Recognition of Eikenella NlpE by a designed minibinder

The target is the copper resistance protein NlpE from Eikenella.

Target sequence: MQTRSALPLILLLAACTPQDNTAPASVPAAASSTAASQPPAAPAASAASTSARPAAQWSGRYYGVLPCASCEGIETTLVLKEDGSYQLTETYKQRQPFTEETAGRFTWRKPQEVLQLDKAGGERLYQIGHGQIWALDADGKQVEGELANLYILKQTASQP

Starting minibinder: GITEETVQKLYSALKEKYGKVVLNYDEEEGEYIIFQGYNGPELLIGKNTLKMKPNPDVKISKKYIEETFEIIKKYIPEGLIDEDIYKLLQ

Structure prediction before any mutation:
């Protein structure tokens, strides 16, 4: 017995909400004078002369396989965005693997050093490093012992 | 024994308290597993036994284990709780 009939449903939504994105035109006195600034061929300048790390240094995609007591590991991808949001993908490596996806917001427990996911992310803590982050224990401390390096998520190239 | 309804209630209570708690059923072993990620204890729940299995690499605070155990006791008769869990409470 085989049934292959699928009824195509064509749904066209014409939404006309003329919400122009608010013009962010409240420009206080632009103190920039008509200096002879030159050609726009400049790419995104990463001049970064400030004392704080730019968000581009900590934002991005982080990957690792975290230990699991009852599975072979938790293949983990954490994407941190500059606007304070995150996406967390975890694949529990069991005989039949399964994947959980969570999105939400994080806050800084220590500015640009330790972040905490919202409750949807289990309030998990991560310490920001150079090209990597540490998945911390519930008290916000790095895992110790011979397997401590397994709790590092490495920053990867920009996502596809 | 421990019924699916009981497992669902325990799962819901843990999820309400901790936020990111995952329930899966292991068909080959015939038991439920409640995961709390890399840094929380895992619960293995068969028909007649509940076991708590912490990740040995990660220090899990005694308070966390005690809180989870208090929730477990609301749903699981003590005779069905594996005795090794009491060693974690020390």
């Amino acid at each position: 017995m085989q049934t292959r009939s699928a009824l195509p449903l064509i749904l066209l939504l014409a939404a006309c909400t003329p919400q122009d994105n608010t013009a962010p035109a409240s420009v206080p006195a632009a103190a920039s004078s008509t200096a002879a600034s030159q050609p726009p061929a400049a790419p995104a300048a990463s001049a970064a002369s400030t004392s704080a790390r730019p968000a581009a240094q900590w934002s991005g995609r982080y990957y690792g396989v975290l230990p699991c007591a009852s599975c072979e590991g938790i293949e983990t991808t954490l994407v941190l965005k500059e606007d304070g949001s995150y996406q967390l993908t975890e694949t529990y490596k069991q005989r039949q693997p399964f994947t959980e996806e969570t999105a939400g917001r994080f806050t800084w427990r220590k500015p640009q050093e330790v972040l905490q996911l919202d409750k949807a992310g289990g309030e998990r803590l991560y310490q920001i490093g150079h090209g990597q982050i540490w998945a911390l224990d519930a008290d916000g401390k790095q895992v110790e012992g011979e397997l401590a390096n397994l709790y590092i998520l490495k920053q990867t190239a920009s996502q596809p | 024994g421990i019924t699916e309804e009981t497992v669902q209630k325990l799962y819901s209570a843990l999820k309400e308290k901790y936020g990111k708690v995952v329930l899966n059923y292991d068909e080959e072993e015939g038991e439920y597993i409640i995961f709390q990620g890399y840094n929380g204890p895992e619960l293995l729940i068969g028909k007649n036994t509940l076991k708590m299995k912490p990740n040995p690499d990660v220090k899990i605070s005694k308070k966390y284990i005690e809180e989870t155990f208090e929730i477990i006791k609301k749903y699981i008769p003590e005779g069905l709780i594996d005795e090794d869990i009491y060693k974690l409470l020390q």

All structures and effects on binding described here come from computation, and none has been measured.

1. The first round pairs G37→H/L44→Q in the binder, and predicted binding moves sharply downward. G37, in a loop, lies just within reach of the target's I74, Y92 and R124, and histidine there rests against R124. L44, in the third strand, grazes target S70, whereas glutamine finds no lasting partner. Elsewhere, binder E29 loses its salt bridge to target R95, binder F35 leaves target Q94, and binder K53 loses its hydrogen bond to the backbone of target A69. A ring in place of glycine may crowd the interface, although the two changes cannot be judged separately. The starting design remains the parent.

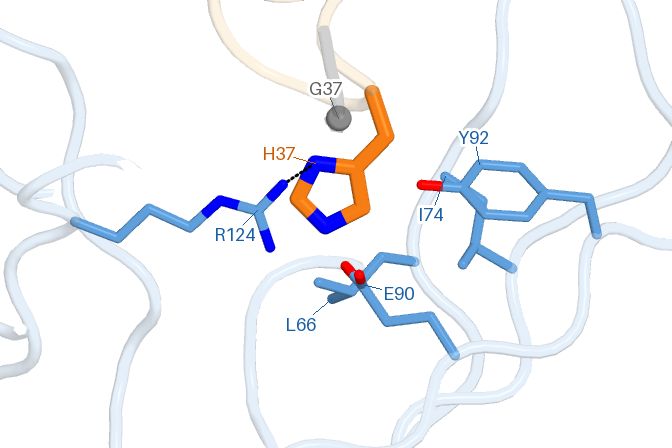
G37→H near target I74, Y92 and R124, with the old side chain in gray, the new one in orange and the target's residues in blue. These views use one predicted model apiece and draw its polar contacts as dashes; the text follows the consensus of the predictions, so the two can differ.

2. The E28→L/E42→Y variant is predicted to associate with the target far less readily than the parent. Binder E28, in a loop, forms a salt bridge with target R95, and leucine keeps no stable contact. Binder E42, in the third strand, hydrogen-bonds to the backbone of target A69 and S70 and to the serine's side chain. Tyrosine still lies against both residues but makes none of these bonds. A carboxylate is well suited to accepting hydrogen bonds from backbone amides and a hydroxyl, so the likely cost is the removal of an acid from each of two polar sites. Neither change is kept.

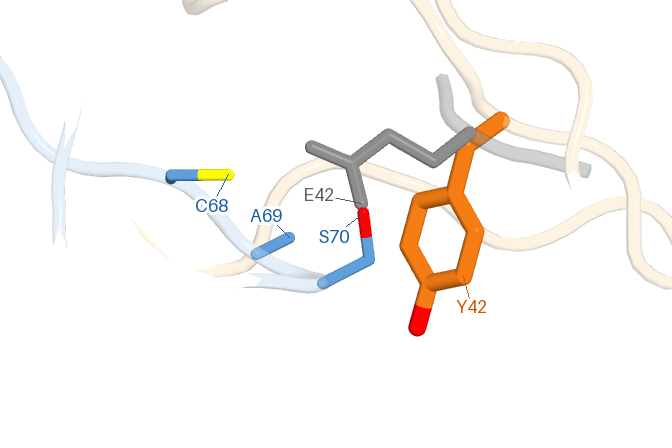
E42→Y beside target C68, A69 and S70.

3. For the K20→Q/K53→R variant, computed affinity falls relative to the parent. The binder's loop residue K20 forms a salt bridge with target E90, hydrogen-bonds to T102 and lies along T102, A120 and G121. Glutamine hydrogen-bonds to E90 and T102 and leans toward G121 and R124, but has no charge to offer the glutamate. In the binder's fourth strand, arginine stays against target A69 while exchanging the lysine's bond to that backbone for one to S70. Binder E29 also parts from target R95. The lost charge pairs are a plausible cause, and the parent stands.

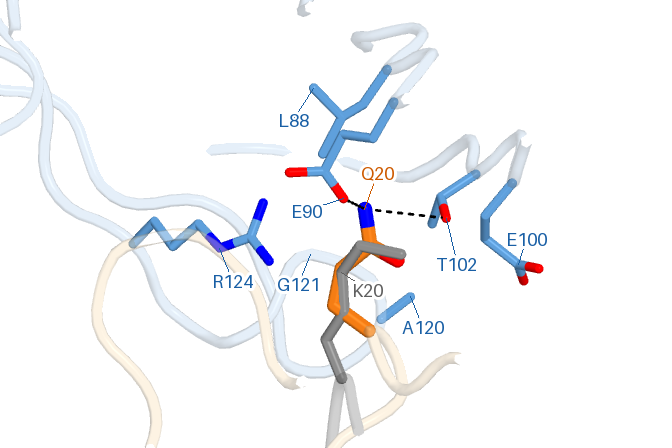
K20→Q among target E90, T102, A120, G121 and R124.

4. In predicted binding, the Y18→W/F35→L variant is severely impaired. Position 18, in the binder's first helix, only brushes target K119 and G122 with either side chain. F35, in the second strand, spreads its ring across target C68, Y92, Q94 and F98, and leucine reaches only Y92. A branched aliphatic group probably cannot cover this partly aromatic patch as a flat ring does, though the bulky tryptophan may carry a cost of its own. New salt bridges from binder K15 and K20 to target E100 do not make up the difference, and the pair is dropped.

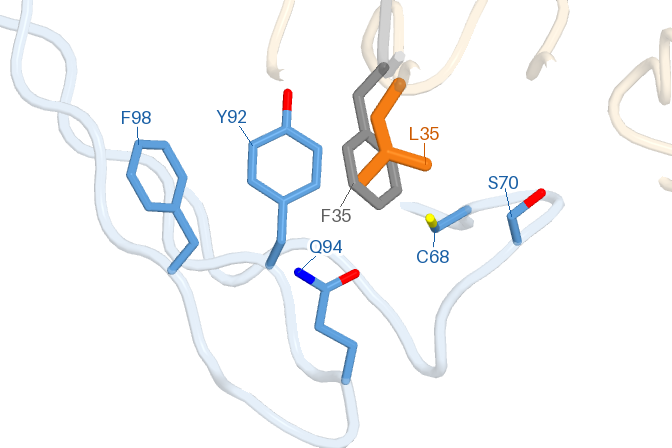
F35→L facing target C68, Y92, Q94 and F98.

5. As a result of N24→S/E78→D, modelled affinity is neither appreciably gained nor lost. N24, in the binder's first strand, hydrogen-bonds to target Q94 and touches F98. Serine preserves the bond and gives up the contact with the ring, which suggests that a smaller neutral polar group can serve here. Binder position 78, in a loop, has no persistent contact with the target as either acid. With no advantage to the variant, the parent is retained.

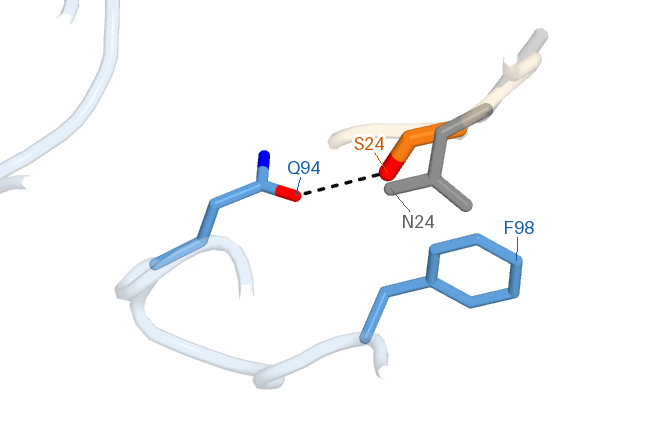
N24→S next to target Q94 and F98.

6. E29→Q/E42→L seems, in the model, to diminish affinity greatly. Neutralizing the binder's loop residue E29 removes its salt bridge to target R95 and leaves no regular contact in its place. Leucine at binder position 42 touches target S70 but cannot accept hydrogen bonds, and binder K53 comes away from target A69 as well. As in round 2, the variant gives up both a charge pair with R95 and the bonds to the A69–S70 loop, so their shares of the loss remain unresolved. Both changes are discarded.

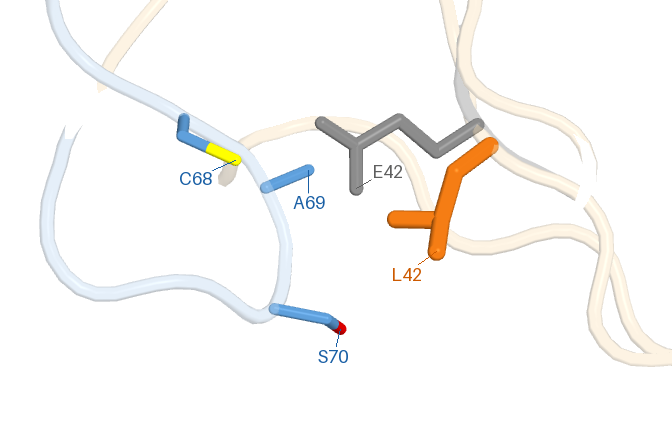
E42→L at the target loop bearing C68, A69 and S70.

7. With K17→L/V58→I, predicted binding shows no clear movement in either direction. Position 17, in the binder's first helix, is at the margin of target K119 as lysine or as leucine. In a binder loop, isoleucine 58 meets target D137 and Y151 just as valine does, while binder Y38 loses its packing against target L136. A peripheral change combined with a conservative one leaves the interface much as it was, and the starting design continues as the parent.

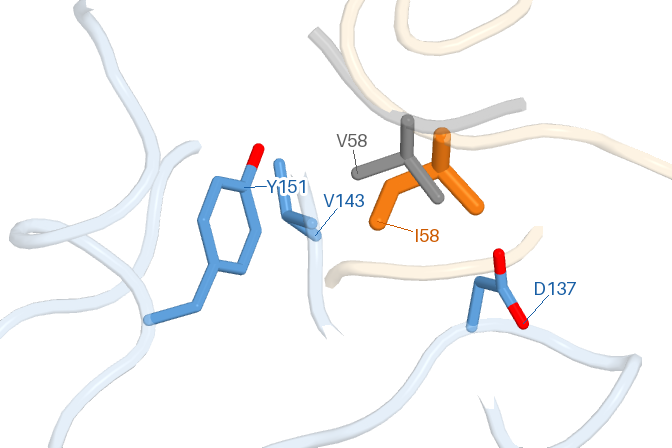
V58→I near target D137, V143 and Y151.

8. The K20→Q/N39→M variant is expected to engage the target less readily than the parent. Glutamine 20 of the binder hydrogen-bonds to target E90 and touches R124, but the lysine's salt bridge and its bond to T102 are gone. Binder N39, in a loop, only skirts target R124 and L136 to A138, whereas methionine settles against D137 and A138. The backbone of binder G37 gains a hydrogen bond to target Y92, and binder E29 again releases target R95. A second setback for glutamine, with a different companion, points toward a need for the positive charge at position 20. The variant is set aside.

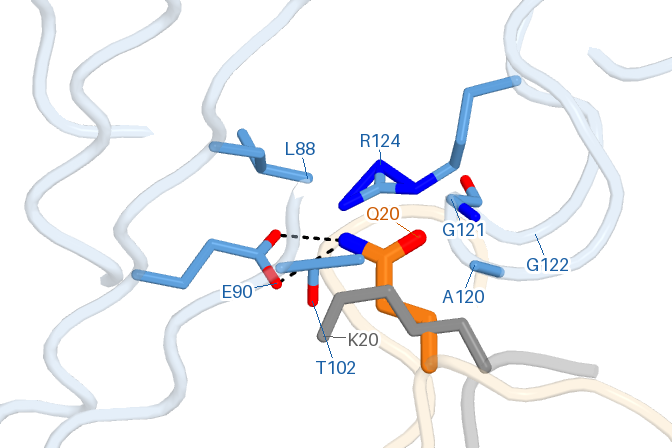
K20→Q with target E90, T102, G121 and R124.

9. For K17→R/F35→M, affinity relative to the parent is predicted to fall. Arginine at binder position 17 stays on the fringe of target K119. Methionine 35, like leucine before it, retains only target Y92 from the patch that phenylalanine covers, and the binder's N24 slips off target F98. Salt bridges rearrange too: binder D26 replaces E29 at target R95, and binder K20 reaches target E100. Flexibility and hydrophobicity appear to be no substitute for the phenyl ring, and the parent is unchanged.

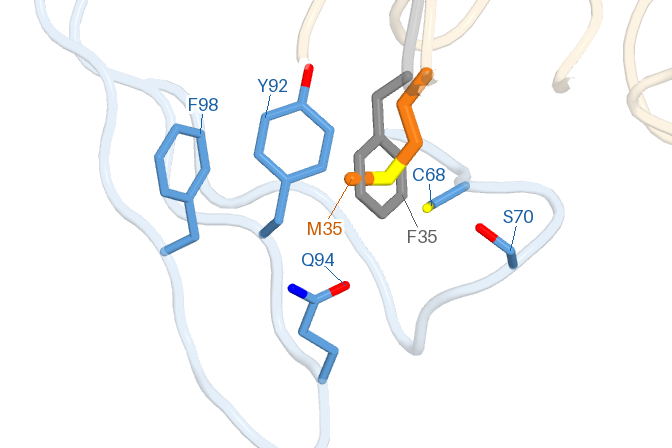
F35→M opposite target C68, Y92, Q94 and F98.

10. As far as computed binding goes, the N24→D/I33→L variant is impaired. Aspartate at binder position 24 loses the hydrogen bond to target Q94 and the close contact with F98, remaining only loosely near both. Position 33, in the binder's second strand, makes a glancing contact with Q94 before and after. Farther off, binder D57 loses its hydrogen bond to target Y151. Asparagine and serine can both donate a side-chain hydrogen bond and aspartate ordinarily cannot, which may explain the contrast with round 5, although an effect of L33 is not excluded. Neither change goes forward.

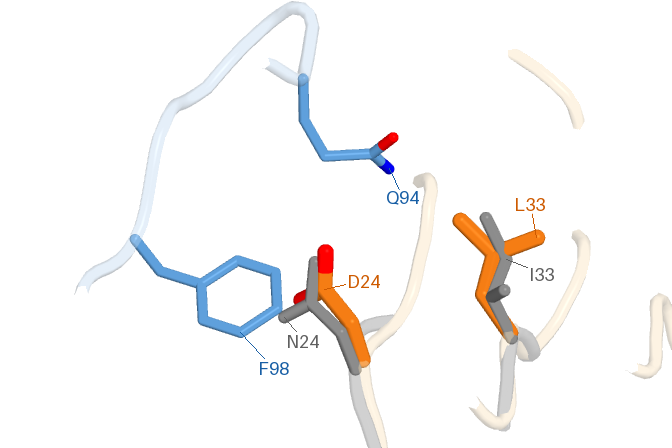
N24→D/I33→L beside target Q94 and F98.

11. As a result of K20→L/F35→L, some predicted affinity is lost. Leucine 20 of the binder lies against target G121 and R124, with no means of bonding to E90 or T102. Leucine 35 again holds only target Y92, and binder K53 loses its bond to the backbone of target A69. The decline is smaller than in round 4, which shares F35→L, and the contacts do not explain why. That earlier loss therefore cannot safely be assigned to position 35 alone. The parent is kept.

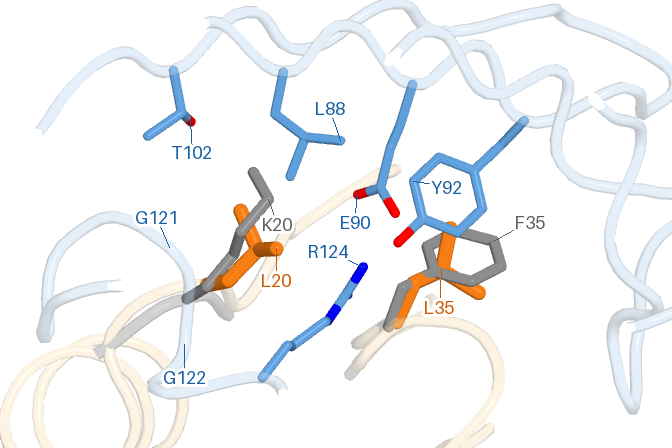
K20→L/F35→L with target E90, Y92, T102, G121 and R124.

12. K20→W/E28→Y appears from the calculation to diminish affinity. Tryptophan at binder position 20 lies against target E90, G122 and R124, without the salt bridge or the bond to T102. Tyrosine 28 keeps contact with target R95 but cannot pair with its charge, and the binder's neighboring E29 loses its bridge too. Aromatic surface seems a poor exchange for complementary charge at these sites, and the variant is not adopted.

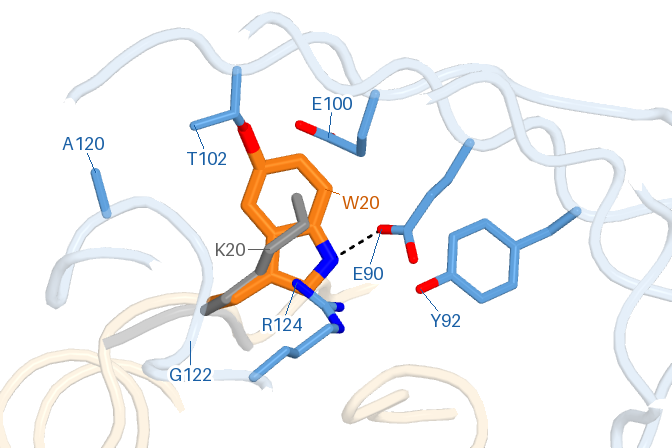
K20→W near target E90, T102, G122 and R124.

13. With E42→D/D57→S, the predicted direction of binding is upward. Aspartate 42 of the binder stays against target A69 and S70 and hydrogen-bonds to both the backbone and the side chain of S70, giving up the bond to A69. In a binder loop, D57 touches target L147 and Y151 and hydrogen-bonds to the tyrosine, whereas serine sits against P67 and L147. Nearby, binder N55 gains a bond to the backbone of target P67, and binder Y38 picks up target R124 while easing off L136. Binder N24 and F35 lose their contacts with target Q94. Unlike tyrosine and leucine, aspartate conserves the carboxylate at position 42, and the small serine may let its loop settle closer to P67. The credit belongs to the pair, which becomes the new parent.

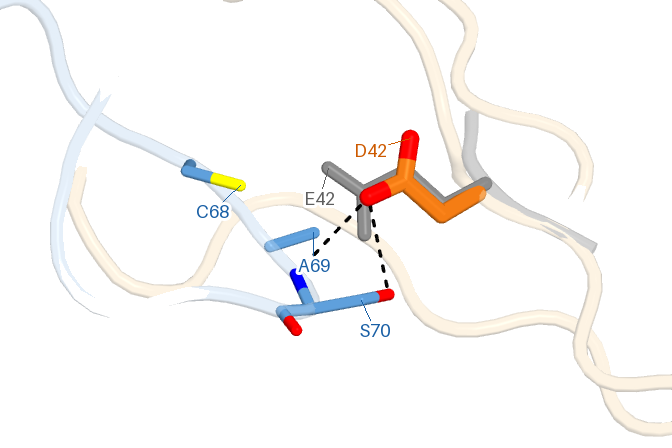
E42→D alongside target C68, A69 and S70.

14. The V22→A/V58→I variant is predicted to associate more readily than this new parent. In the binder's first strand, V22 contacts target F98 and E100, and alanine keeps only F98. Binder K20 now forms a salt bridge to E100 and lies against T102, and binder N24 recovers its bond to target Q94. At binder position 58, valine touches target V143 and Y151 in this parent, and isoleucine extends to D137 as well. The smaller residue 22 may give the lysine room to reach E100. V58→I brought no evident gain in round 7, but both its companion and the parent differ here, so neither change can be singled out. Both are carried forward.

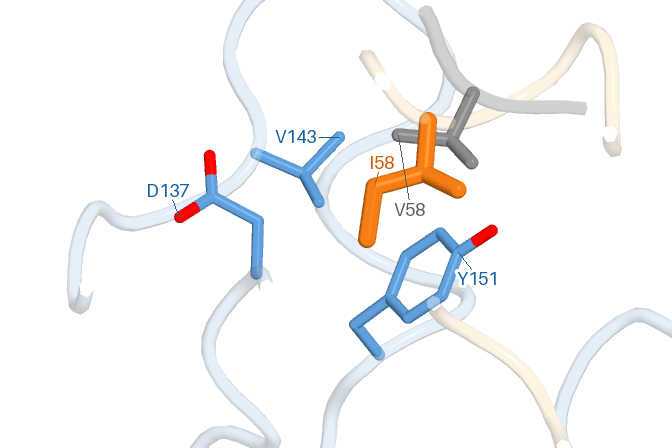
V58→I against target D137, V143 and Y151.

15. For the F35→H/N55→V variant, expected affinity falls below that of the parent. Binder F35 by now covers target C68, S70, C71, Y92 and F98, and histidine keeps only the two aromatic partners. Binder N55, in a loop, touches target P67 and A69 and hydrogen-bonds to the P67 backbone, while valine retains just A69. Hydrogen bonds from binder N24 to target Q94 and from binder Y38 to the backbone of target L136 also disappear. The smaller, more polar ring and the missing amide probably both loosen the hold on the target's cysteine-bearing loop. The changes are not kept.

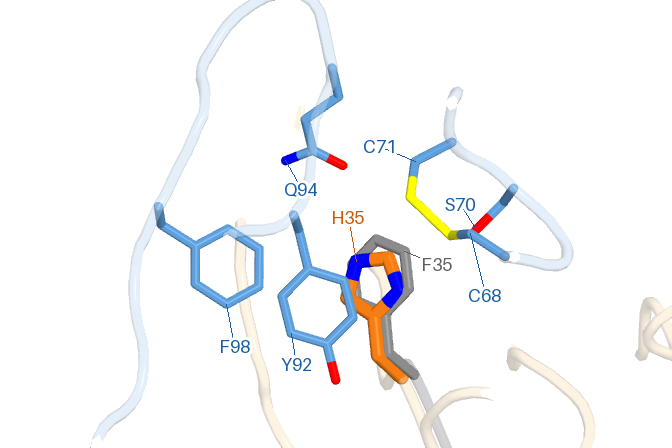
F35→H amid target C68, S70, C71, Y92 and F98.

The best design overall is that of round 14, which carries V22→A/E42→D/D57→S/V58→I. It is predicted to bind better than the starting design, and its interface is modelled with confidence.

Final minibinder: GITEETVQKLYSALKEKYGKVALNYDEEEGEYIIFQGYNGPDLLIGKNTLKMKPNPSIKISKKYIEETFEIIKKYIPEGLIDEDIYKLLQ

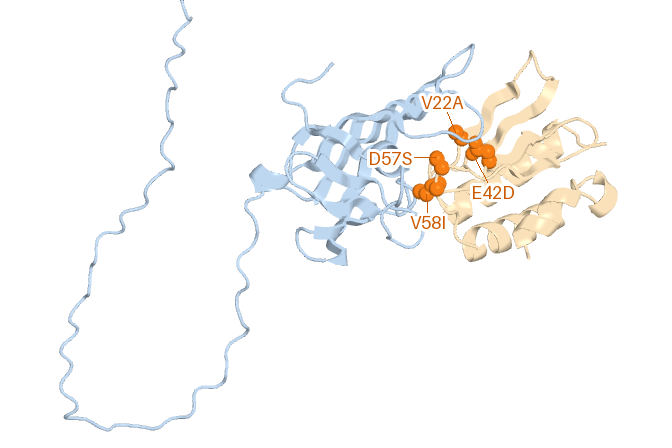
The whole final complex, with the target in pale blue, the binder in pale orange and the side chains that differ from the start as orange spheres.

For this target, the predictions favor three main features in the binder, with the caution that every change was tested as one of a pair. Phenylalanine at 35 spans the target's C68, S70, C71, Y92 and F98. A carboxylate at 42, aspartate in the best design, accepts hydrogen bonds from target S70. Lysine at 20 pairs with target E90 and E100 and bonds to T102.

Around these, the favored binder has an acid at 28 for target R95, a neutral hydrogen-bonding residue at 24 for Q94, and lysine at 53 and asparagine at 55 for the backbone of A69 and P67. Small side chains at 22 and 57 accompany the predicted gains, as does isoleucine at 58 against target V143 and Y151. Binder Y38, never varied, lies across target L66, R124, A135 and Y151.

The predictions argue against an uncharged residue at 20 or 28, leucine or tyrosine at 42, and leucine, methionine or histidine at 35. More tentatively, they disfavor aspartate at 24, valine at 55 and the combination of histidine at 37 with glutamine at 44. Added bulk does not make up for a lost charge pair or hydrogen bond in any variant modelled here.